Target, a DUF5063 domain-containing protein from Bacillota: MLVGEIQQTTIMIGIFKPGSQPIQQYHYKSAFSGGLIVDKDKATEFYELANEYCRFIVGNEITADSVSHLMELLMKLYFSAMYLPEAEPETIDSSLVPLESVQIRLSNHISPVYWEVFDPYVEEEPVCGDLTDDFSDIAGNLRNGMKEYEAGRVGNAVFEWKLSFNSHWGQHVVDALRALHAVRCR

Starting minibinder: SDRRRKKRAKRFILREVEELGYNEETREEAFEFLKYVMTHANGMTVEEFTEIFDEVEASLERR

Predicted starting complex, target first:
Amino acid sequence: MLVGEIQQTTIMIGIFKPGSQPIQQYHYKSAFSGGLIVDKDKATEFYELANEYCRFIVGNEITADSVSHLMELLMKLYFSAMYLPEAEPETIDSSLVPLESVQIRLSNHISPVYWEVFDPYVEEEPVCGDLTDDFSDIAGNLRNGMKEYEAGRVGNAVFEWKLSFNSHWGQHVVDALRALHAVRCR
Amino acid sequence: SDRRRKKRAKRFILREVEELGYNEETREEAFEFLKYVMTHANGMTVEEFTEIFDEVEASLERR
Repeated sequence: MLVGEIQQTTIMIGIFKPGSQPIQQYHYKSAFSGGLIVDKDKATEFYELANEYCRFIVGNEITADSVSHLMELLMKLYFSAMYLPEAEPETIDSSLVPLESVQIRLSNHISPVYWEVFDPYVEEEPVCGDLTDDFSDIAGNLRNGMKEYEAGRVGNAVFEWKLSFNSHWGQHVVDALRALHAVRCR
Repeated sequence: SDRRRKKRAKRFILREVEELGYNEETREEAFEFLKYVMTHANGMTVEEFTEIFDEVEASLERR
């Protein structure tokens, strides 16, 4: 069981990585049965967390009273995303959907800007992080996958969420949690 | 923000190129795959991506 899952995951990763085929043509040439079977319970669980996060940040001003709840949502999203499978997209679409812009309302009592270490294993000057940027980019990536899920294309949704988790919003969650912890403890 | 975003892009692209075993035969496919990821998931323009990919490529040639 575990060995079989590792083999499938390794093969899926190899197919997604560049060989001689562009992503748009990846699906039809797979030696697999067309990718991993998407666990609908995991996808539904993730969708509900993503929807809860997006409704929360759109519908509320983020204040000191919000911090603990927001940290909880972010931690749950990160944990759930870790266990999303690598998936093949169900459709070929050369048209890119722009990253959705999401309006964030942050209390003027919370500084959006913070210092962070870019790579904790390399000594270098800090970089500037931004909570508004973090929350907005997370929401945009989540919404892109939610659109696919709501259209019934669950495989595409999981592909979007996991791809952007690994390449983008996963790091934003860690950045934001560090800054929010500092806000919480002041 | 641009500095953090650029640094992250370079690190991600370098990691993916190294994992793929970058070479002349796979270069174009690596470029197209990473262009898709960075423009689609990270909101990067093709111009920004191309500049960063070229920088990564140059750094690998020096190693």

All structures and binding effects described here are predicted by computer, and none has been measured in a laboratory.

## Round 1: R3M/R11N/Y36F

The binder's Arg3 hydrogen-bonds to the backbone of target Pro126, its Arg11 rests on target Phe118, and its Tyr36 meets target Ile23 and Leu96. How does R3M/R11N/Y36F compare with the starting baseline?

It ranks lower. No reliable pose emerges, so the contacts cannot explain why.

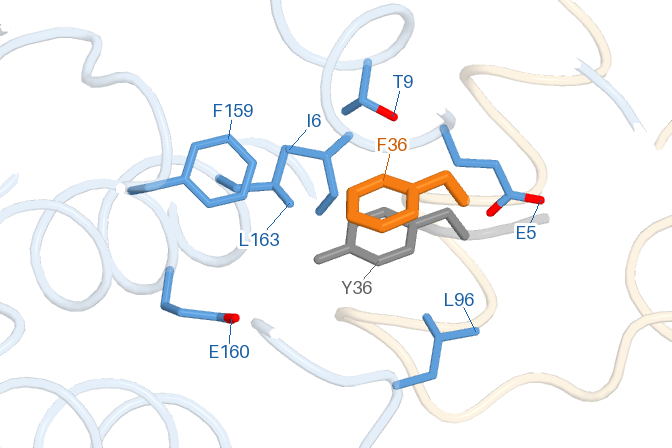
Y36F near target Leu96, Glu160 and Leu163, with the old side chain gray, the new one orange and target residues blue. These views use one predicted model apiece and draw its polar contacts as dashes; the text counts only contacts that most of the models share.

## Round 2: E19D/L20M/E29Y

Binder Glu19 pairs with target Lys17, while binder Leu20 and Glu29 line the target's Lys17–Ser20 loop. What does E19D/L20M/E29Y do?

The design ranks far lower. Its placement is too uncertain to show which mutation matters.

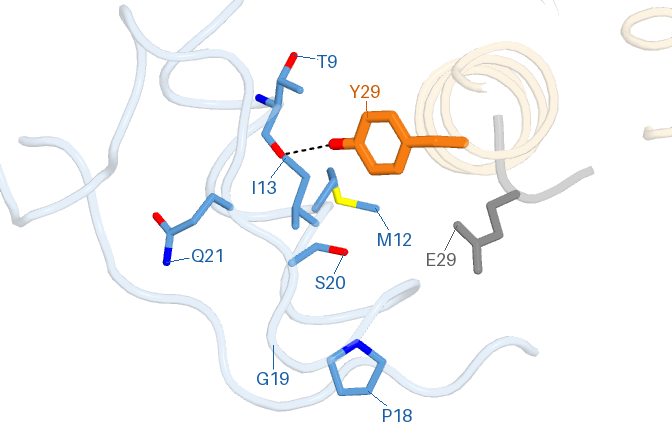
E29Y with target Pro18, Gly19 and Ser20.

## Round 3: F12M/E29Q/H40D

What follows from F12M/E29Q/H40D, given that binder Phe12 touches target Ser167, binder Glu29 hydrogen-bonds to target Ser20's backbone, and binder His40 hydrogen-bonds to target Glu160?

This variant ranks far lower, with no dependable pose. An aspartate near target Glu160 might be repelled, though that is only an inference.

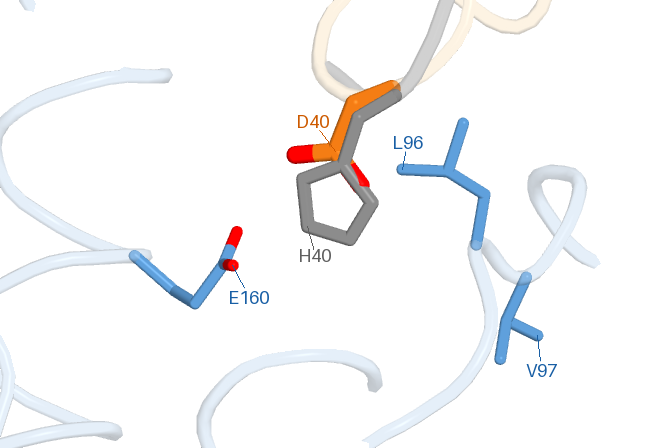
H40D with target Leu96, Val97 and Glu160.

## Round 4: F12Y/L20M/F33L

Binder Phe12 lies against target Ser167, binder Leu20 against target Lys17 and Pro18, and binder Phe33 has no regular partner. Where does F12Y/L20M/F33L land?

It ranks lower than the baseline. The pose is again unresolved, leaving the cause open.

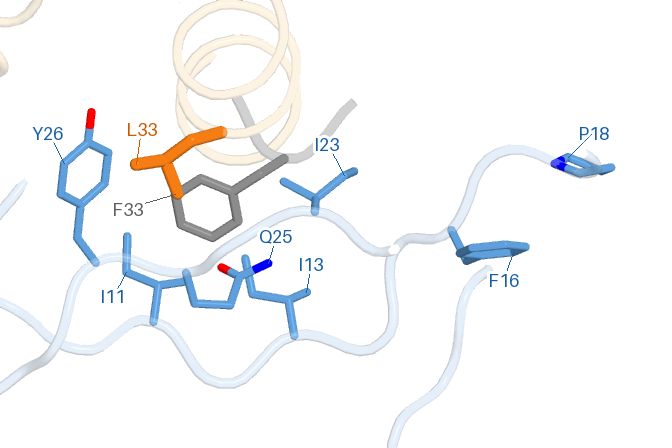
F33L with target Ile13, Phe16 and Pro18.

## Round 5: E16I/E19F/A41R

Binder Glu16 grazes target Lys17, and binder Glu19 forms a salt bridge with it. Binder Ala41 touches target Ser164 and hydrogen-bonds through its backbone to target Asn141 and His168. How does E16I/E19F/A41R fare?

The ranking falls, and the pose shifts. Binder Ile16 and Phe19 reach target Thr9 and Ile6, respectively, but binder Arg41 loses the backbone bonds. A long, charged side chain may fit poorly there.

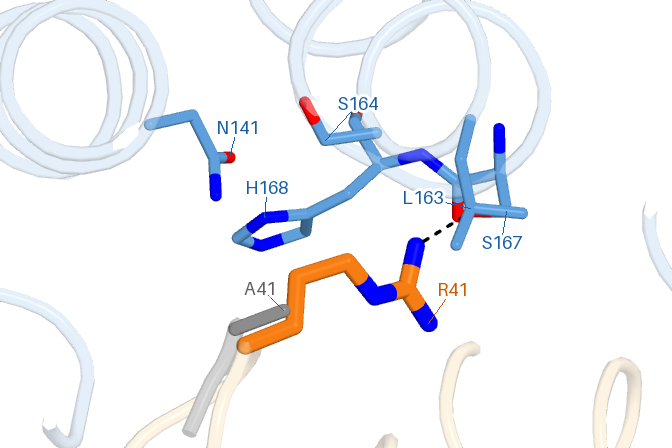
A41R with target Asn141, Leu163, Ser164 and His168.

## Round 6: A41I

What happens with A41I alone, at the binder alanine that sits against target Ser164 and bonds to target Asn141 and His168?

It ranks far higher and becomes the baseline. Binder Ile41 keeps the backbone hydrogen bonds and packs against target Leu163, Ser164 and His168. Binder Tyr36 also gains contact with target Leu163 and a hydrogen bond to target Glu160. The branched, nonpolar side chain probably fills space that alanine leaves empty, without burying a charge as arginine might.

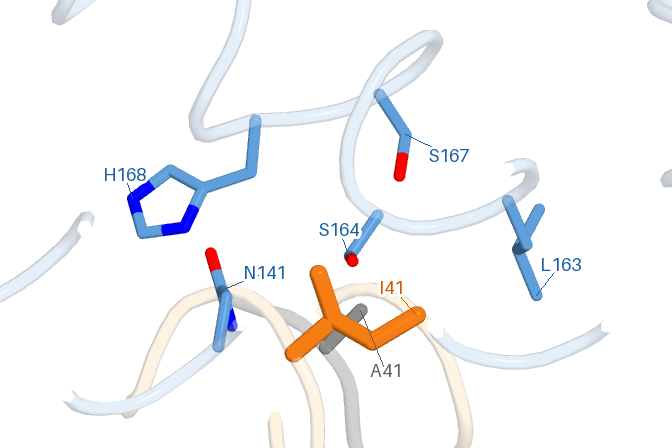
A41I with target Asn141, Leu163, Ser164 and His168.

## Round 7: R8I/E19D/L20D/F33Y

Binder Arg8 forms salt bridges with target Glu116 and Asp175, and binder Phe33 touches target Ile13 and Phe16. Binder Glu19 and Leu20 now contribute little contact. What is the effect of R8I/E19D/L20D/F33Y?

The result ranks lower. Binder Ile8 holds on to target Phe118 but cannot form salt bridges, binder Tyr33 meets target Phe16 and Leu163, and neither aspartate finds a partner. Binder Arg4 loses contacts too, so weaker pairing with the target's acidic patch is a plausible cause.

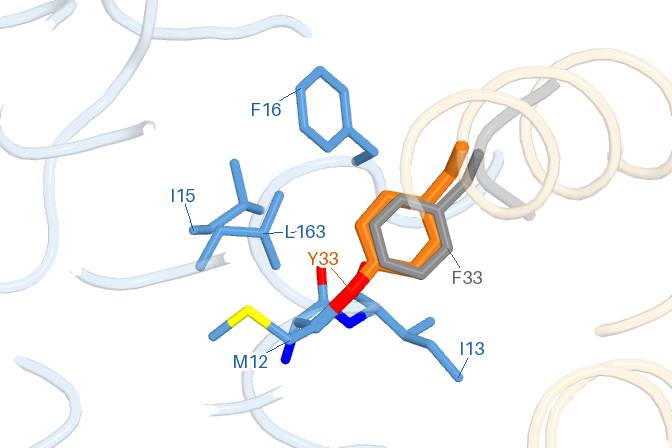
F33Y with target Ile13, Phe16 and Leu163.

## Round 8: L20M/N42M/E61R

Binder Leu20 brushes target Lys17 and Pro18, binder Asn42 rests on target His168, and binder Glu61, in the third helix, has no steady contact. How does L20M/N42M/E61R compare?

It ranks higher, and all three mutations enter the baseline. Binder Met42 stays on target His168, while binder Met20 and Arg61 lack lasting partners. Methionine may cover the histidine ring better, but the contacts do not explain the gain.

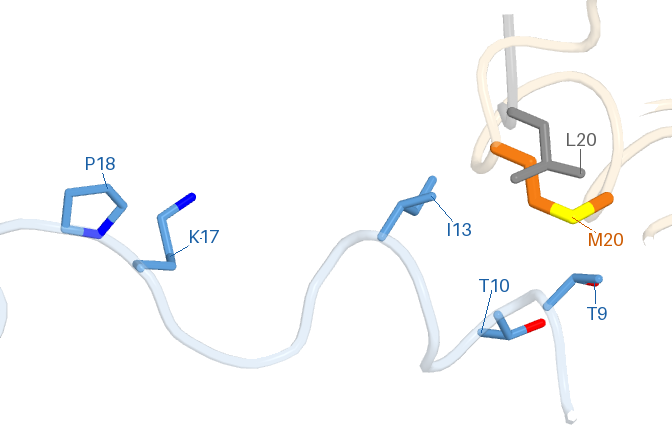
L20M with target Ile13, Lys17 and Pro18.

## Round 9: R11A/E19D/M42R/G43F

Binder Arg11 and Met42 lean on target Phe118 and His168, respectively. Binder Gly43, in a loop, skims target Leu99, and binder Glu19 is unpaired. What comes of R11A/E19D/M42R/G43F?

The design drops far down the ranking, despite new contacts. Binder Ala11 stays on target Phe118, binder Asp19 pairs with target Lys17, binder Arg42 bonds to target Ser167's backbone, and binder Phe43 presses on target Leu99 and Asn141. However, the pose moves and binder Arg4 loses target Tyr114 and Glu116. Bulk in the loop may be displacing the binder.

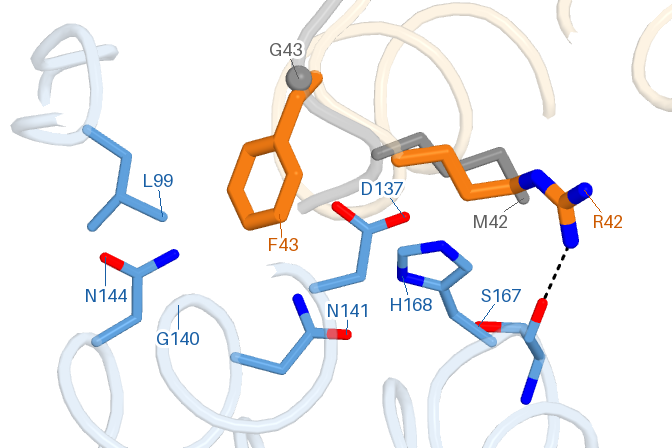
G43F/M42R with target Leu99, Asn141, Ser167 and His168.

## Round 10: K7D/E29M/M42L

Binder Lys7 lies on target Phe118 and pairs with target Glu124, binder Met42 touches target His168, and binder Glu29 is now free. Where does K7D/E29M/M42L rank?

It comes out far lower, in a shifted pose. Binder Met29 finds target Ile13 and binder Leu42 keeps target His168, but binder Asp7 disengages and binder Arg4 loses contacts. Giving up lysine's reach and positive charge likely hurts.

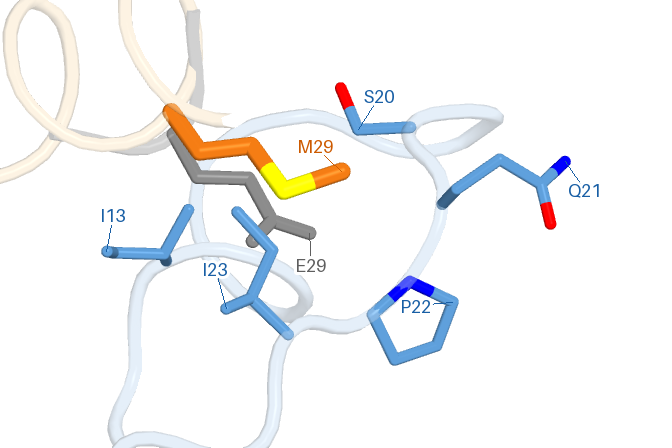
E29M with target Ile13, Ser20 and Ile23, the old binder laid onto the new pose.

## Round 11: R4Y/E29F/V37E

Binder Arg4 hydrogen-bonds to target Tyr114 and forms salt bridges with target Glu116, Asp133, Asp134 and Asp175. Binder Glu29 is free, and binder Val37 grazes target Leu163 and Ser167. What does R4Y/E29F/V37E bring?

This combination ranks far lower. The pose changes, and binder Tyr4 retains only target Val127. Binder Phe29 reaches target Ile13 and Phe16, while binder Glu37 remains peripheral. A neutral ring probably cannot replace arginine among so many acids.

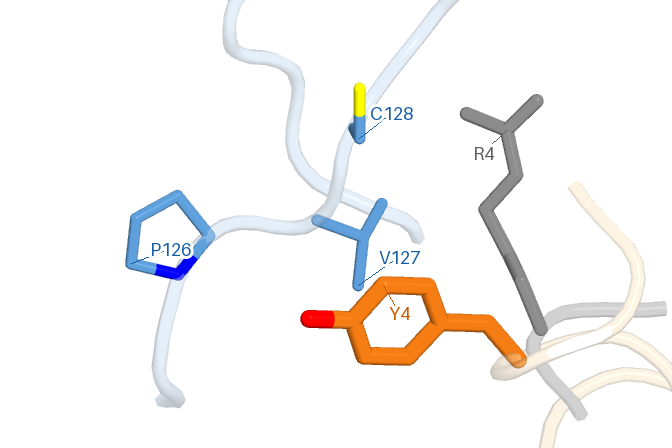
R4Y with target Pro126, Val127 and Cys128, the old binder laid onto the new pose.

## Round 12: S1A/R4E/E19M

Binder Ser1 lightly touches target Cys128, Asp130 and Asp133, binder Arg4 sits in the acidic patch, and binder Glu19 is unpaired. How does S1A/R4E/E19M turn out?

It ranks far below the baseline, and the binder shifts. Its Ala1 loses contact, its Met19 just reaches target Phe16, and its Glu4 only skims target Val127 and Cys128. As with tyrosine, losing the positive charge at position 4 is the likely problem, perhaps compounded here by repulsion.

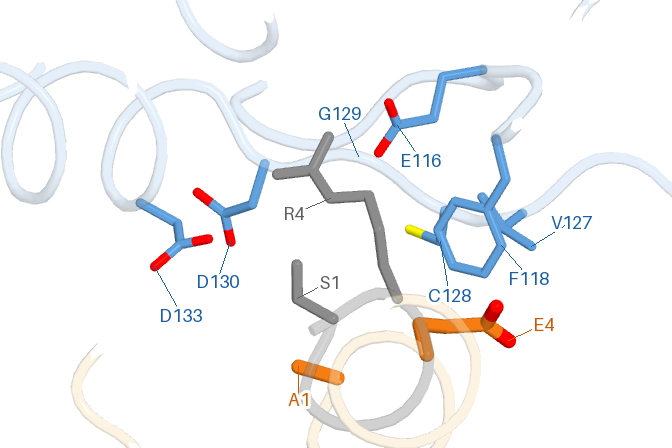
R4E/S1A with target Glu116, Val127, Cys128 and Asp133.

## Round 13: K7V/F33Y/K35L/S59E

Binder Lys7 engages target Phe118 and Glu124, binder Phe33 target Leu163, and binder Lys35 target Leu96, while binder Ser59 has no partner. What results from K7V/F33Y/K35L/S59E?

The ranking is far lower. Binder Tyr33 moves to target Phe16, Lys17 and Pro18, and binder Val7, Leu35 and Glu59 make no steady contact. Binder Arg4 again loses target Tyr114 and Glu116. The parallel with K7D suggests that lysine helps seat the first helix, although neither mutation is tested alone.

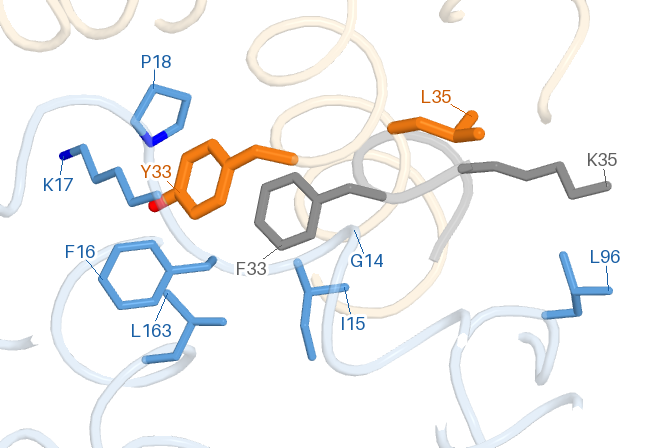
F33Y/K35L with target Phe16, Lys17, Pro18, Leu96 and Leu163.

## Round 14: R5K/F12Y/K35L/T39V

Binder Arg5 has no regular partner, binder Phe12 touches target Ser167, binder Lys35 rests on target Leu96, and binder Thr39 brushes target Leu96 and Leu99. How does R5K/F12Y/K35L/T39V do?

It ranks higher, and the whole set is carried forward. Binder Leu35 and Val39 both pack against target Leu96, and the latter makes a backbone-to-backbone hydrogen bond with target Leu99. Binder His40 gains a backbone bond to target Asn144, binder Tyr12 keeps target Ser167, and binder Lys5 grazes target Asp133 and Asp137. Nonpolar cover for the target's leucine may help, but no mutation can be singled out.

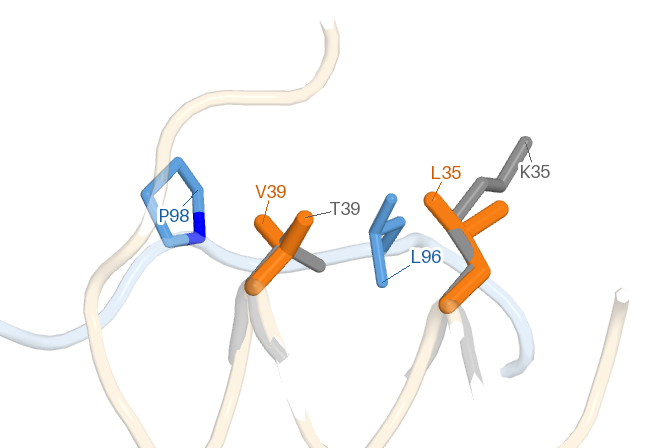
T39V/K35L with target Leu96 and Pro98.

## Round 15: G43L

Binder Gly43 makes only glancing contact with target Leu99. What does G43L do by itself?

It ranks lower. Binder Leu43 reaches target Asp137, but binder Leu35 leaves target Leu96, and binder Val39 and His40 lose their hydrogen bonds to the target's backbone at Leu99 and Val97. Together with G43F, this suggests that the loop needs glycine's small size or flexibility.

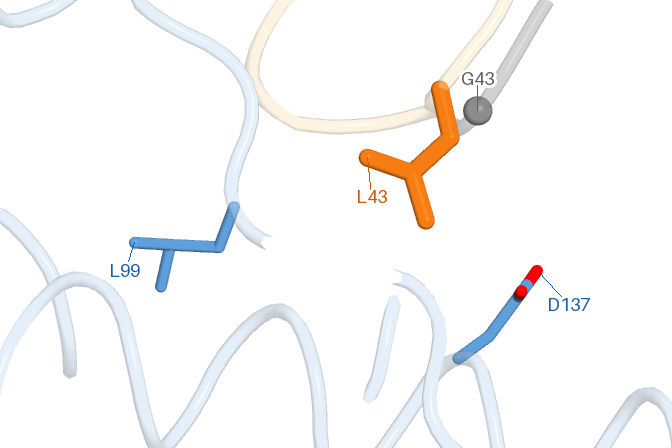
G43L with target Leu99 and Asp137.

## Round 16: E19R

Binder Glu19 sits just within reach of target Lys17. What does reversing its charge with E19R do?

The ranking is essentially unchanged, so the baseline stays. Binder Arg19 has no steady partner, and binder Phe33 picks up target Leu163. Position 19 appears to matter little in this pose.

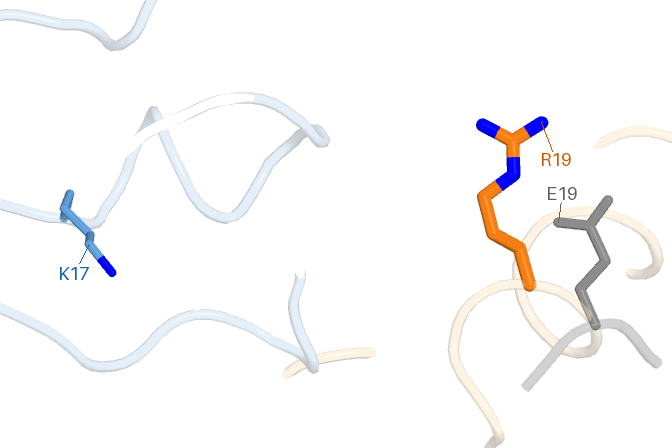
E19R with target Lys17.

## What the predictions favor

The best design comes from round 14. It carries R5K/F12Y/L20M/K35L/T39V/A41I/N42M/E61R and ranks far higher than the start, with a confidently predicted interface.

Final sequence: SDRRKKKRAKRYILREVEEMGYNEETREEAFEFLLYVMVHIMGMTVEEFTEIFDEVEASLRRR

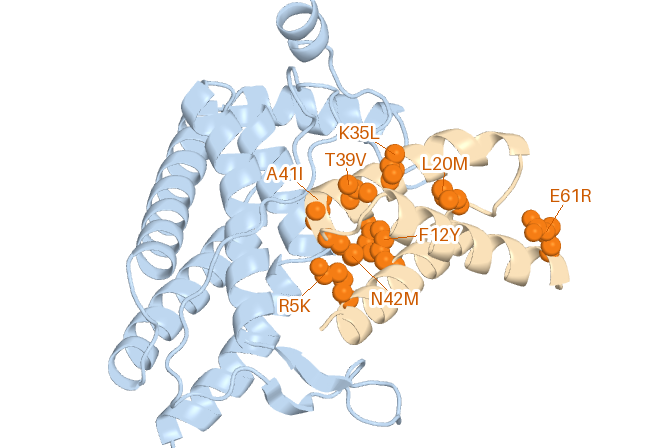
The final complex, with the target pale blue, the binder pale orange and side chains that differ from the start as orange spheres.

On the binder's first helix, the predictions favor long, positive side chains. Binder Arg4 and Arg8 serve the target's acidic patch of Glu116, Asp133, Asp134 and Asp175. Binder Lys7 and Arg11 lie on target Phe118 and pair with target Glu124 and Asp119, respectively.

On the second helix, they favor isoleucine at binder position 41, against target Leu163, Ser164 and His168, the only gain traced to a single mutation. Less certainly, they favor nonpolar binder Leu35 and Val39 on target Leu96, and binder Met42 on target His168. Binder Tyr36 and His40 supply hydrogen bonds to target Glu160.

The predictions argue against bulk at binder position 43 and, from combined mutations only, against arginine at 41 or loss of positive charge at 4, 7 or 8. New peripheral contacts do not appear to make up for disturbing these anchors.